# Minibinder design review: phage ABA sandwich domain-containing protein

The target was a phage ABA sandwich domain-containing protein from a viral metagenome.

Target sequence: MKREKMTPKELVKELKKGATIILEDEETRLNRIGAEIMGWKRYGRGWSPATDLNHTAMVIEELKVKRSLWLSLRQISCKEAPWEAWFTFGGMAGGYRRTLVKPKADTIGKAIMLAAEKVWKVEKGE

Starting binder sequence: EKKFFNLSIRKIDKLDPKAIDSAPDIPVEEAVKVLKKMTPEQLAKLLLRALVASEDEDPDSPNYYGVKQPMEIDGEYYLLFSKLI

Folding the sequences together gives this model.
Amino acid sequence: MKREKMTPKELVKELKKGATIILEDEETRLNRIGAEIMGWKRYGRGWSPATDLNHTAMVIEELKVKRSLWLSLRQISCKEAPWEAWFTFGGMAGGYRRTLVKPKADTIGKAIMLAAEKVWKVEKGE
Amino acid sequence: EKKFFNLSIRKIDKLDPKAIDSAPDIPVEEAVKVLKKMTPEQLAKLLLRALVASEDEDPDSPNYYGVKQPMEIDGEYYLLFSKLI
Repeated sequence: MKREKMTPKELVKELKKGATIILEDEETRLNRIGAEIMGWKRYGRGWSPATDLNHTAMVIEELKVKRSLWLSLRQISCKEAPWEAWFTFGGMAGGYRRTLVKPKADTIGKAIMLAAEKVWKVEKGE
Repeated sequence: EKKFFNLSIRKIDKLDPKAIDSAPDIPVEEAVKVLKKMTPEQLAKLLLRALVASEDEDPDSPNYYGVKQPMEIDGEYYLLFSKLI
């Protein structure tokens, strides 16, 4: 597709056709983070690595293959949040930092995506 | 064609172009209140920036994954994030 810049007037006209704002809750935020990790500019509303383990697996593989970040997952004695996850940097020398935070959650997918969010923020310099 | 935008909001201490992304997002219930306080000009500014950023093909661009806009809304400072879905 050809890339075209819109003038400010044209951009306002596009917004007047209608815009829907989706306020992010934790699940929606984690799903967006998953899409960023995958390198996707746009993603469908069916993308849900926070809840669909098939999608979670895609994020896990991407972090391992593209960024040498290896998942650890542990079930712990905690009724409310029995799943603990973290990623460690494997085999790379240099300036990468491992996160020391090991997020916990009530589901496997959420725990993994919370951990993924932590390492992704480090990768982006937050 | 209707456009869908994510919106998340964080509370910050001051209007700083380098605002720190260290605070958690405010809860959705609070974000609704902030959204209702925004002027149409503030909202349009955020969404127009997100729309312009959506046309950038460079993955190294600072706004490639969405835009962060510091704003003062009703005397409080926020960092607003938006991305065209």

All structures and outcomes described here were predicted by computer, and none was confirmed by experiment.

Round 1. L47I and E55R changed the binder's second helix, where Leu47 rested against target Leu15 and Glu55 lightly brushed target Arg3 through Met6 and Lys41. The pair came out behind in the prediction, so the starting binder remained the working design. The variant could not be placed reliably on the target, leaving no contacts to show which replacement mattered.

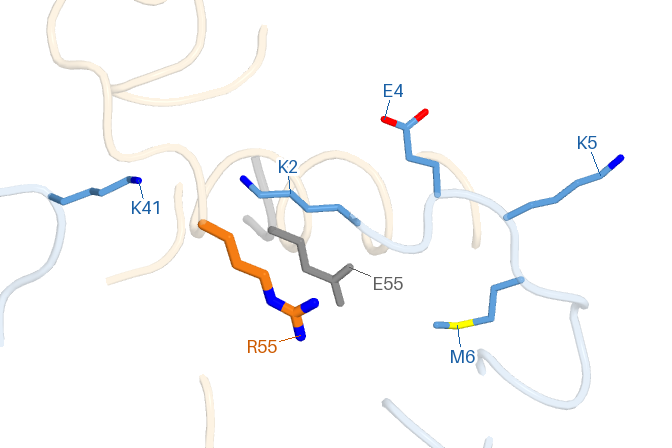
E55R near target Lys5, Met6 and Lys41, with the old side chain in gray, the new one in orange and target residues in blue. Throughout, dashed lines are the polar contacts of just the one model drawn; the text counts only contacts that most of the models share.

Round 2. F81Q and I85L altered the binder's third strand and tail. Phe81 lay against target Arg32, and the backbone of Ile85 hydrogen-bonded to target Arg42. Together the replacements were expected to hurt and were dropped. No dependable complex emerged, though polar glutamine may have been a poor substitute for a flat ring beside the arginine.

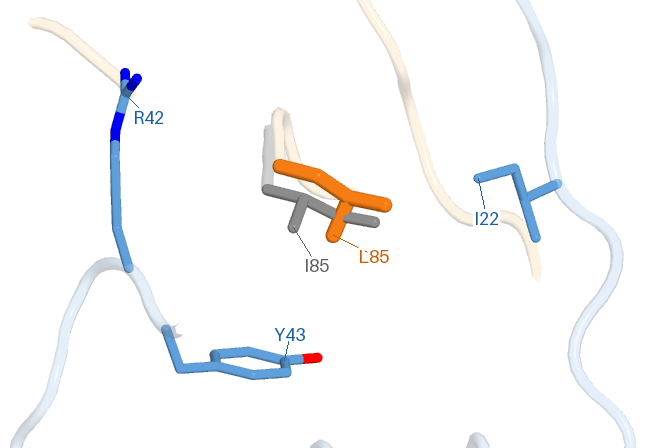
I85L beside target Ile22, Arg42 and Tyr43.

Round 3. L43I and Y65I replaced a second-helix leucine touching target Ile21 and a loop tyrosine touching target Glu36 and Trp120. The prediction put this variant far behind the working design, with its position uncertain. Isoleucine branches close to the backbone and has no ring, so either strained helix packing or lost aromatic surface could have been responsible.

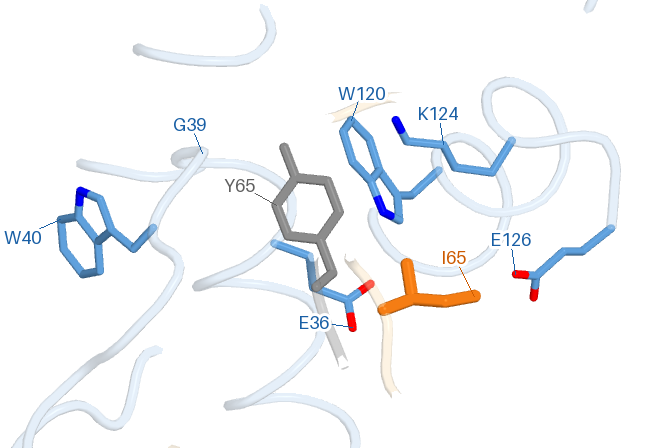
Y65I among target Glu36, Trp40, Trp120 and Lys124.

Round 4. L47Q, made alone, put an amide in place of the binder leucine that met target Leu15. It was expected to hurt greatly and was not kept. The new contacts could not be established, but glutamine probably paid a price for bringing a polar group into a hydrophobic setting, whether at the interface or within the binder's fold.

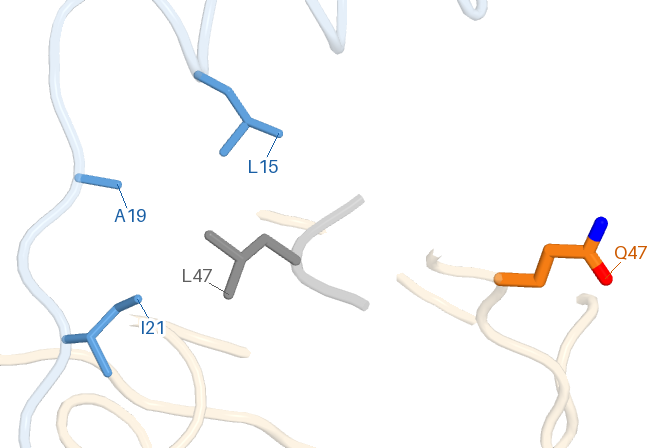
L47Q near target Leu15, Ala19 and Ile21, with the two binders superimposed.

Round 5. L7Y in the binder's first strand came with A31M in its first helix. Leu7 nestled against target Ile21 and Leu23 while pairing its backbone with target Ile22 and Glu24; Ala31 also touched that Leu23. The variant fell far behind in the prediction and had no trustworthy placement. Both side chains grew beside the same target leucine, so crowding by either or both was plausible.

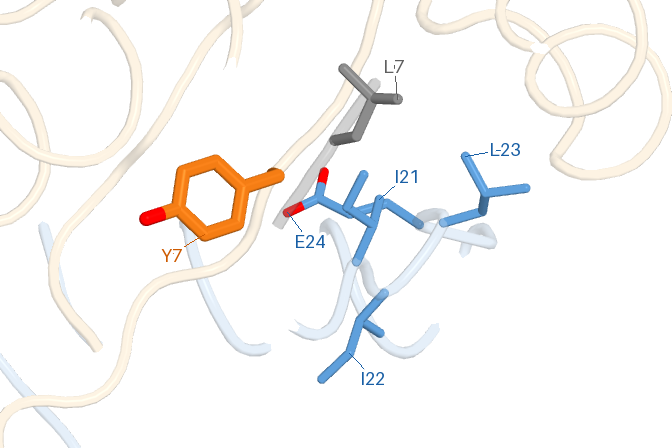
An overlay of L7Y along target Ile21, Ile22, Leu23 and Glu24.

Round 6. N6L replaced a first-strand asparagine that hydrogen-bonded to target Glu24 and Tyr43, and D56Q replaced a loop aspartate whose backbone bonded to target Lys41. The pair came out ahead in the prediction and became the working design. Binder Leu6 now leaned on target Ile22 and Arg32, while Gln56 kept the backbone bond. Nonpolar contact with the isoleucine and the arginine's carbon chain may have outweighed hydrogen bonds that must compete with water, although neither replacement was tested alone.

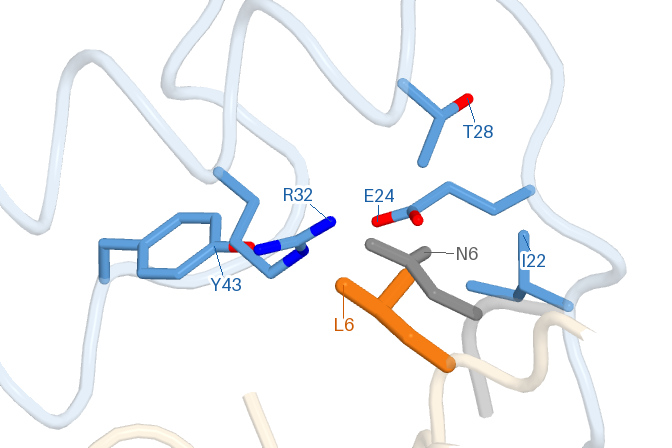
N6L surrounded by target Ile22, Glu24, Thr28, Arg32 and Tyr43.

Round 7. L6M and K83F changed two binder strand residues that both touched target Arg32. Leu6 also met target Ile22, and Lys83 hydrogen-bonded to the backbone of target Lys41. The combination was expected to hurt badly and was discarded. Its geometry was unresolved. Phenylalanine could not supply lysine's hydrogen bond, and methionine is more flexible than leucine, so either may have contributed.

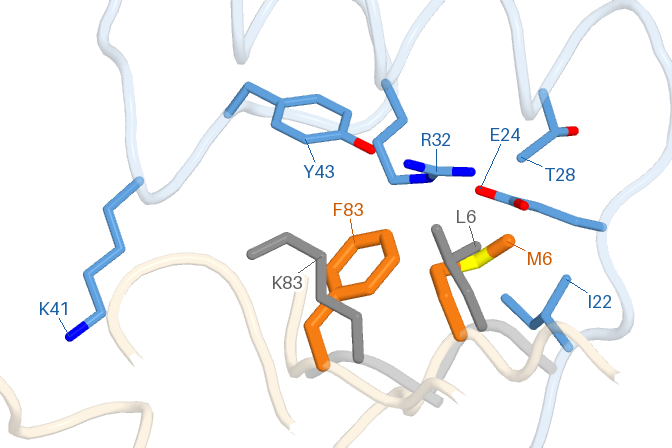
L6M and K83F with target Ile22, Arg32, Lys41 and Tyr43.

Round 8. K3L changed a first-strand lysine that engaged the target through backbone hydrogen bonds to Gly18 and Thr20. This single replacement was expected to help and joined the working design. Binder Leu3 kept the Thr20 bond and settled against target Glu14 and Leu15, likely extending the hydrophobic interface. Elsewhere, binder Glu55 gained a backbone hydrogen bond and Glu57 a salt bridge, both with target Lys5, while binder Leu48 lost contact with target Leu11.

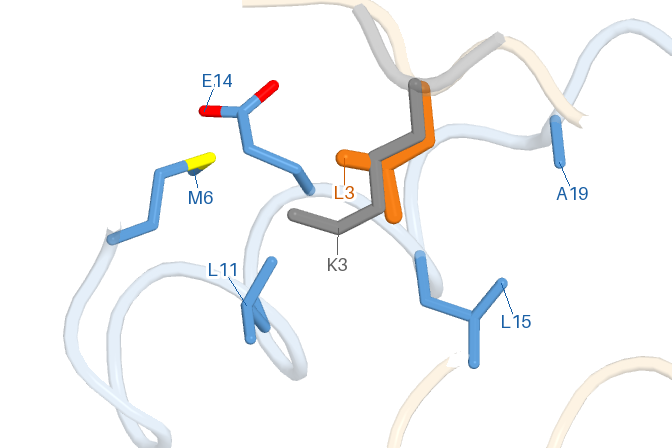
K3L near target Leu11, Glu14, Leu15 and Ala19, with the two binders superimposed.

Round 9. L6F put an aromatic ring where the binder's leucine met target Ile22 and Arg32. It came out behind in the prediction, and leucine stayed. Phe6 still touched target Ile22 but exchanged Arg32 for Glu24 and Thr28, and binder Phe4 lost its contacts with target Ile22 and Arg45. The larger ring apparently sat differently and disturbed its neighbour, suggesting that shape mattered here as well as hydrophobicity.

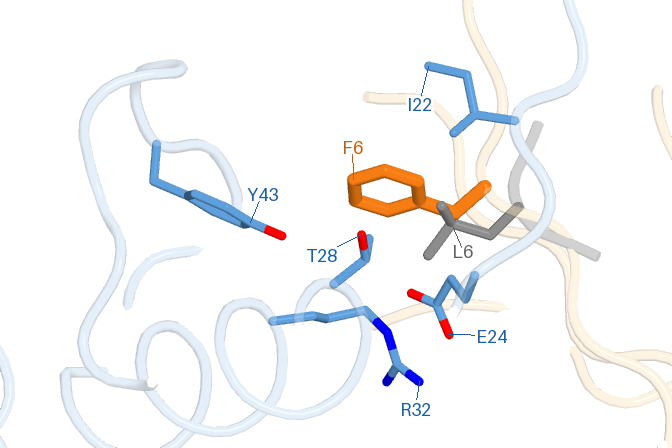
L6F among target Ile22, Glu24, Thr28 and Arg32.

Round 10. I85H changed the binder's last residue, which lay against target Tyr43 and Gly44 and hydrogen-bonded through its backbone to target Arg3 and Arg42. In the prediction, histidine left the variant far behind the working design. No reliable arrangement was found. Since histidine could in principle make the same backbone bonds, the loss of a branched, nonpolar side chain was the likelier cause.

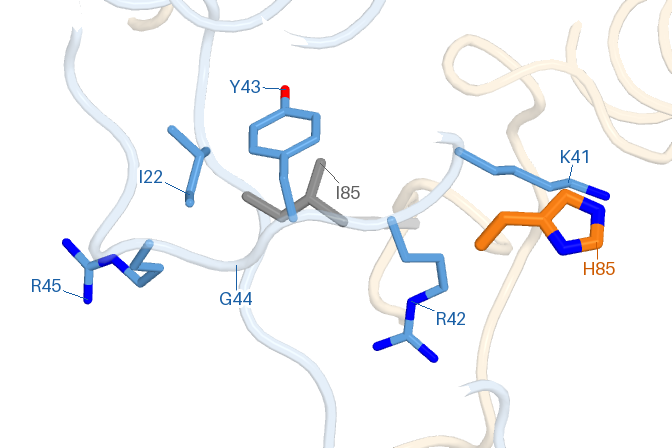
An overlay of I85H beside target Arg42, Tyr43 and Gly44.

Round 11. V32A shortened a first-helix valine touching target Leu23, and Y65F removed the hydroxyl from the loop tyrosine touching target Glu36. The variant came out about level in the prediction and was not adopted. Binder Ala32 only grazed Leu23, while Phe65 kept the Glu36 contact, with a mix of gains and losses elsewhere. Neither the valine's bulk nor the hydroxyl seemed essential, unless opposing effects cancelled.

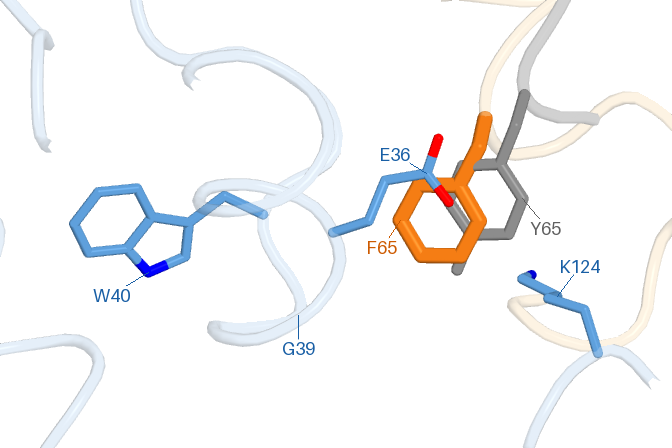
Y65F next to target Glu36, Gly39, Trp40 and Lys124.

Round 12. A53N in the binder's second helix and Q56G in the following loop replaced residues whose backbones hydrogen-bonded to target Lys41. They were expected to make little difference, and the working design stood. Both new residues kept those bonds, although binder Ser54 lost its own to the same lysine. The tolerance probably arose because these contacts used main-chain atoms.

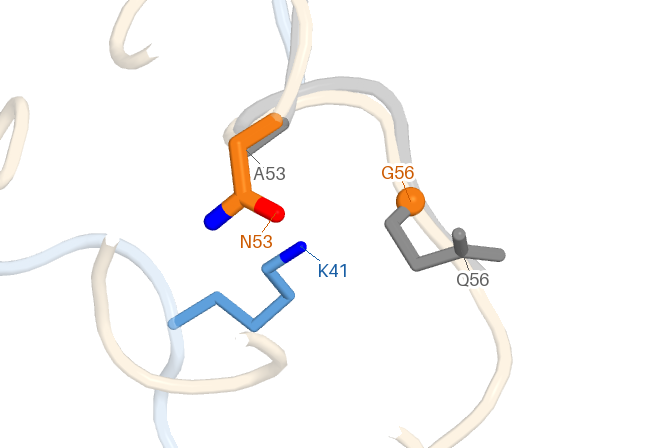
A53N and Q56G around target Lys41.

Round 13. L7F and L84E replaced two binder strand leucines: Leu7, against target Ile21 and Leu23, and Leu84, against target Arg42. The prediction placed the pair far behind, without a credible model of the complex. As in round 5, a ring at position 7 may have crowded the paired strands. Glutamate might also have cost nonpolar contact with the arginine despite its complementary charge, and the two effects could not be separated.

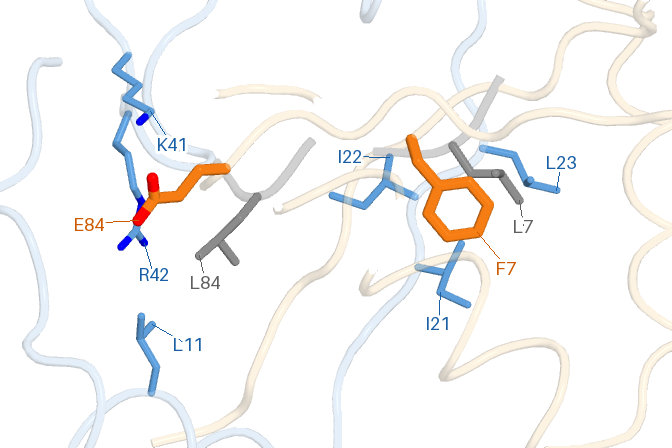
An overlay of L7F and L84E with target Ile21, Leu23 and Arg42.

Round 14. L6D and A53E introduced acids at binder Leu6, which touched target Ile22 and Arg32, and Ala53, whose backbone bonded to target Lys41. They were expected to hurt severely and were left out. The contacts were indeterminate, but aspartate would have removed nonpolar surface and put a negative charge near target Glu24. That reading fitted the earlier results at position 6 without excluding a cost from A53E.

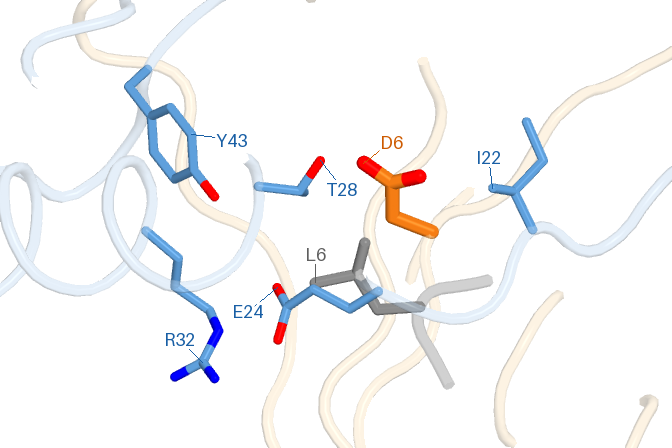
L6D near target Ile22, Glu24, Arg32 and Tyr43.

Round 15. A31M was paired with E41D. In the binder's first helix, Ala31 by then only skimmed target Leu23, and in the second, Glu41 had no consistent target contact. The variant came out ahead in the prediction, and both replacements entered the working design. Met31 pressed against target Leu23 as binder Val32 lost that contact. Binder Tyr65 regained target Trp120, and Tyr64 gained a backbone bond to target Lys41 while Ser54 lost one. Methionine's reach was the likelier explanation, though it was not isolated. The result also suggested that L7Y, alone or crowded by Met31, accounted for round 5.

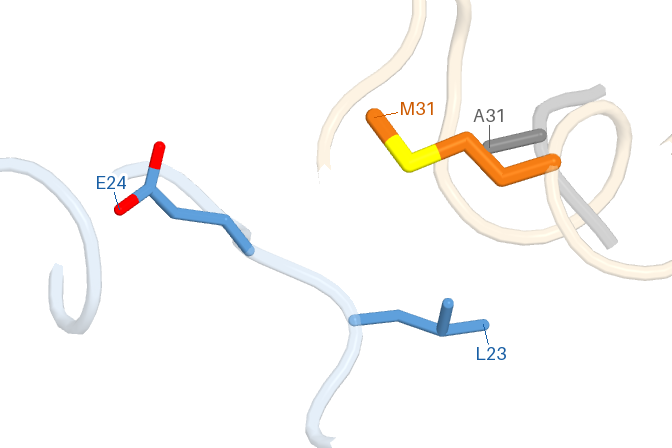
A31M beside target Leu23 and Glu24.

Round 16. E1D shortened the binder's first residue, which formed a salt bridge with target Arg3 and a backbone hydrogen bond to target Glu14. L48W enlarged a second-helix residue in faint contact with target Leu15. The pair was expected to hurt and was not carried forward. Trp48 reached target Lys5, Met6 and Leu11, but Asp1 made no lasting contact. Binder Glu57 lost its salt bridge to target Lys5, Leu3 slipped from target Leu15, and Glu55 gained a salt bridge to target Arg3. The added contacts apparently did not repay those lost.

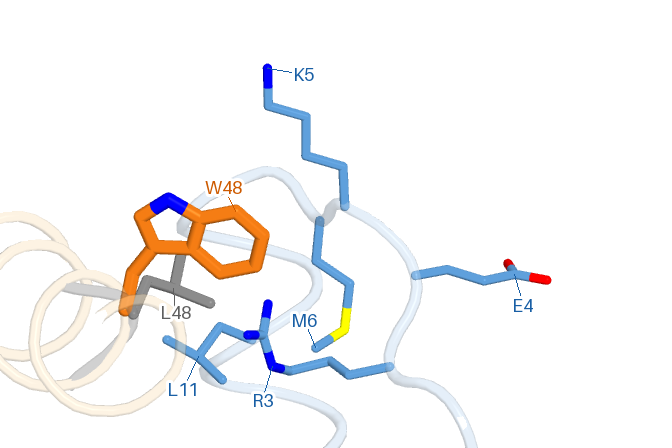
L48W near target Arg3, Lys5, Met6 and Leu11, with the two binders superimposed.

The best design overall was the one from round 15, carrying K3L, N6L, A31M, E41D and D56Q. It came out far ahead of the starting binder in the prediction, and its interface was modelled with confidence.

Final binder sequence: EKLFFLLSIRKIDKLDPKAIDSAPDIPVEEMVKVLKKMTPDQLAKLLLRALVASEQEDPDSPNYYGVKQPMEIDGEYYLLFSKLI

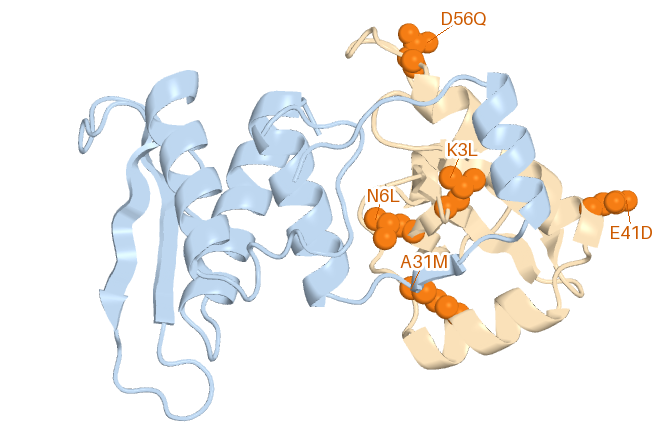
The whole final complex, with the target in pale blue, the binder in pale orange and side chains that differ from the start as orange spheres.

The predictions favored a binder whose first strand paired with the target backbone from Thr20 to Glu24, through binder positions 3, 5 and 7, and carried hydrophobic side chains throughout that stretch. Leucine at position 3, against target Glu14 and Leu15, was the only gain traced to a single replacement. Leucine was also preferred at position 6, against target Ile22 and Arg32, and at position 7, against target Ile21 and Leu23. Binder Phe4 and Phe5 completed this surface but were never varied.

Around the strand, the favored design covered target Leu23 with Val28 and Met31 and target Ile21 with Leu43. It kept Leu47, which ended without a steady target contact and may have supported the fold. Binder Phe81, Lys83, Leu84 and Ile85 engaged target Arg32 and Lys41 through Tyr43, an aromatic ring at position 65 lay against target Glu36, and glutamates at positions 1, 55 and 57 complemented target Arg3 and Lys5. Binder positions 53 and 56 held target Lys41 through their backbones and allowed some side-chain variety.

On the binder, the predictions argued directly against phenylalanine at 6, glutamine at 47 and histidine at 85. Paired replacements gave less certain warnings against rings at 7 or 83, acids at 6 or 84, tryptophan at 48, and removing the rings at 65 or 81. Overall, they favored aliphatic side chains sized to fit around the paired strands over added aromatic bulk.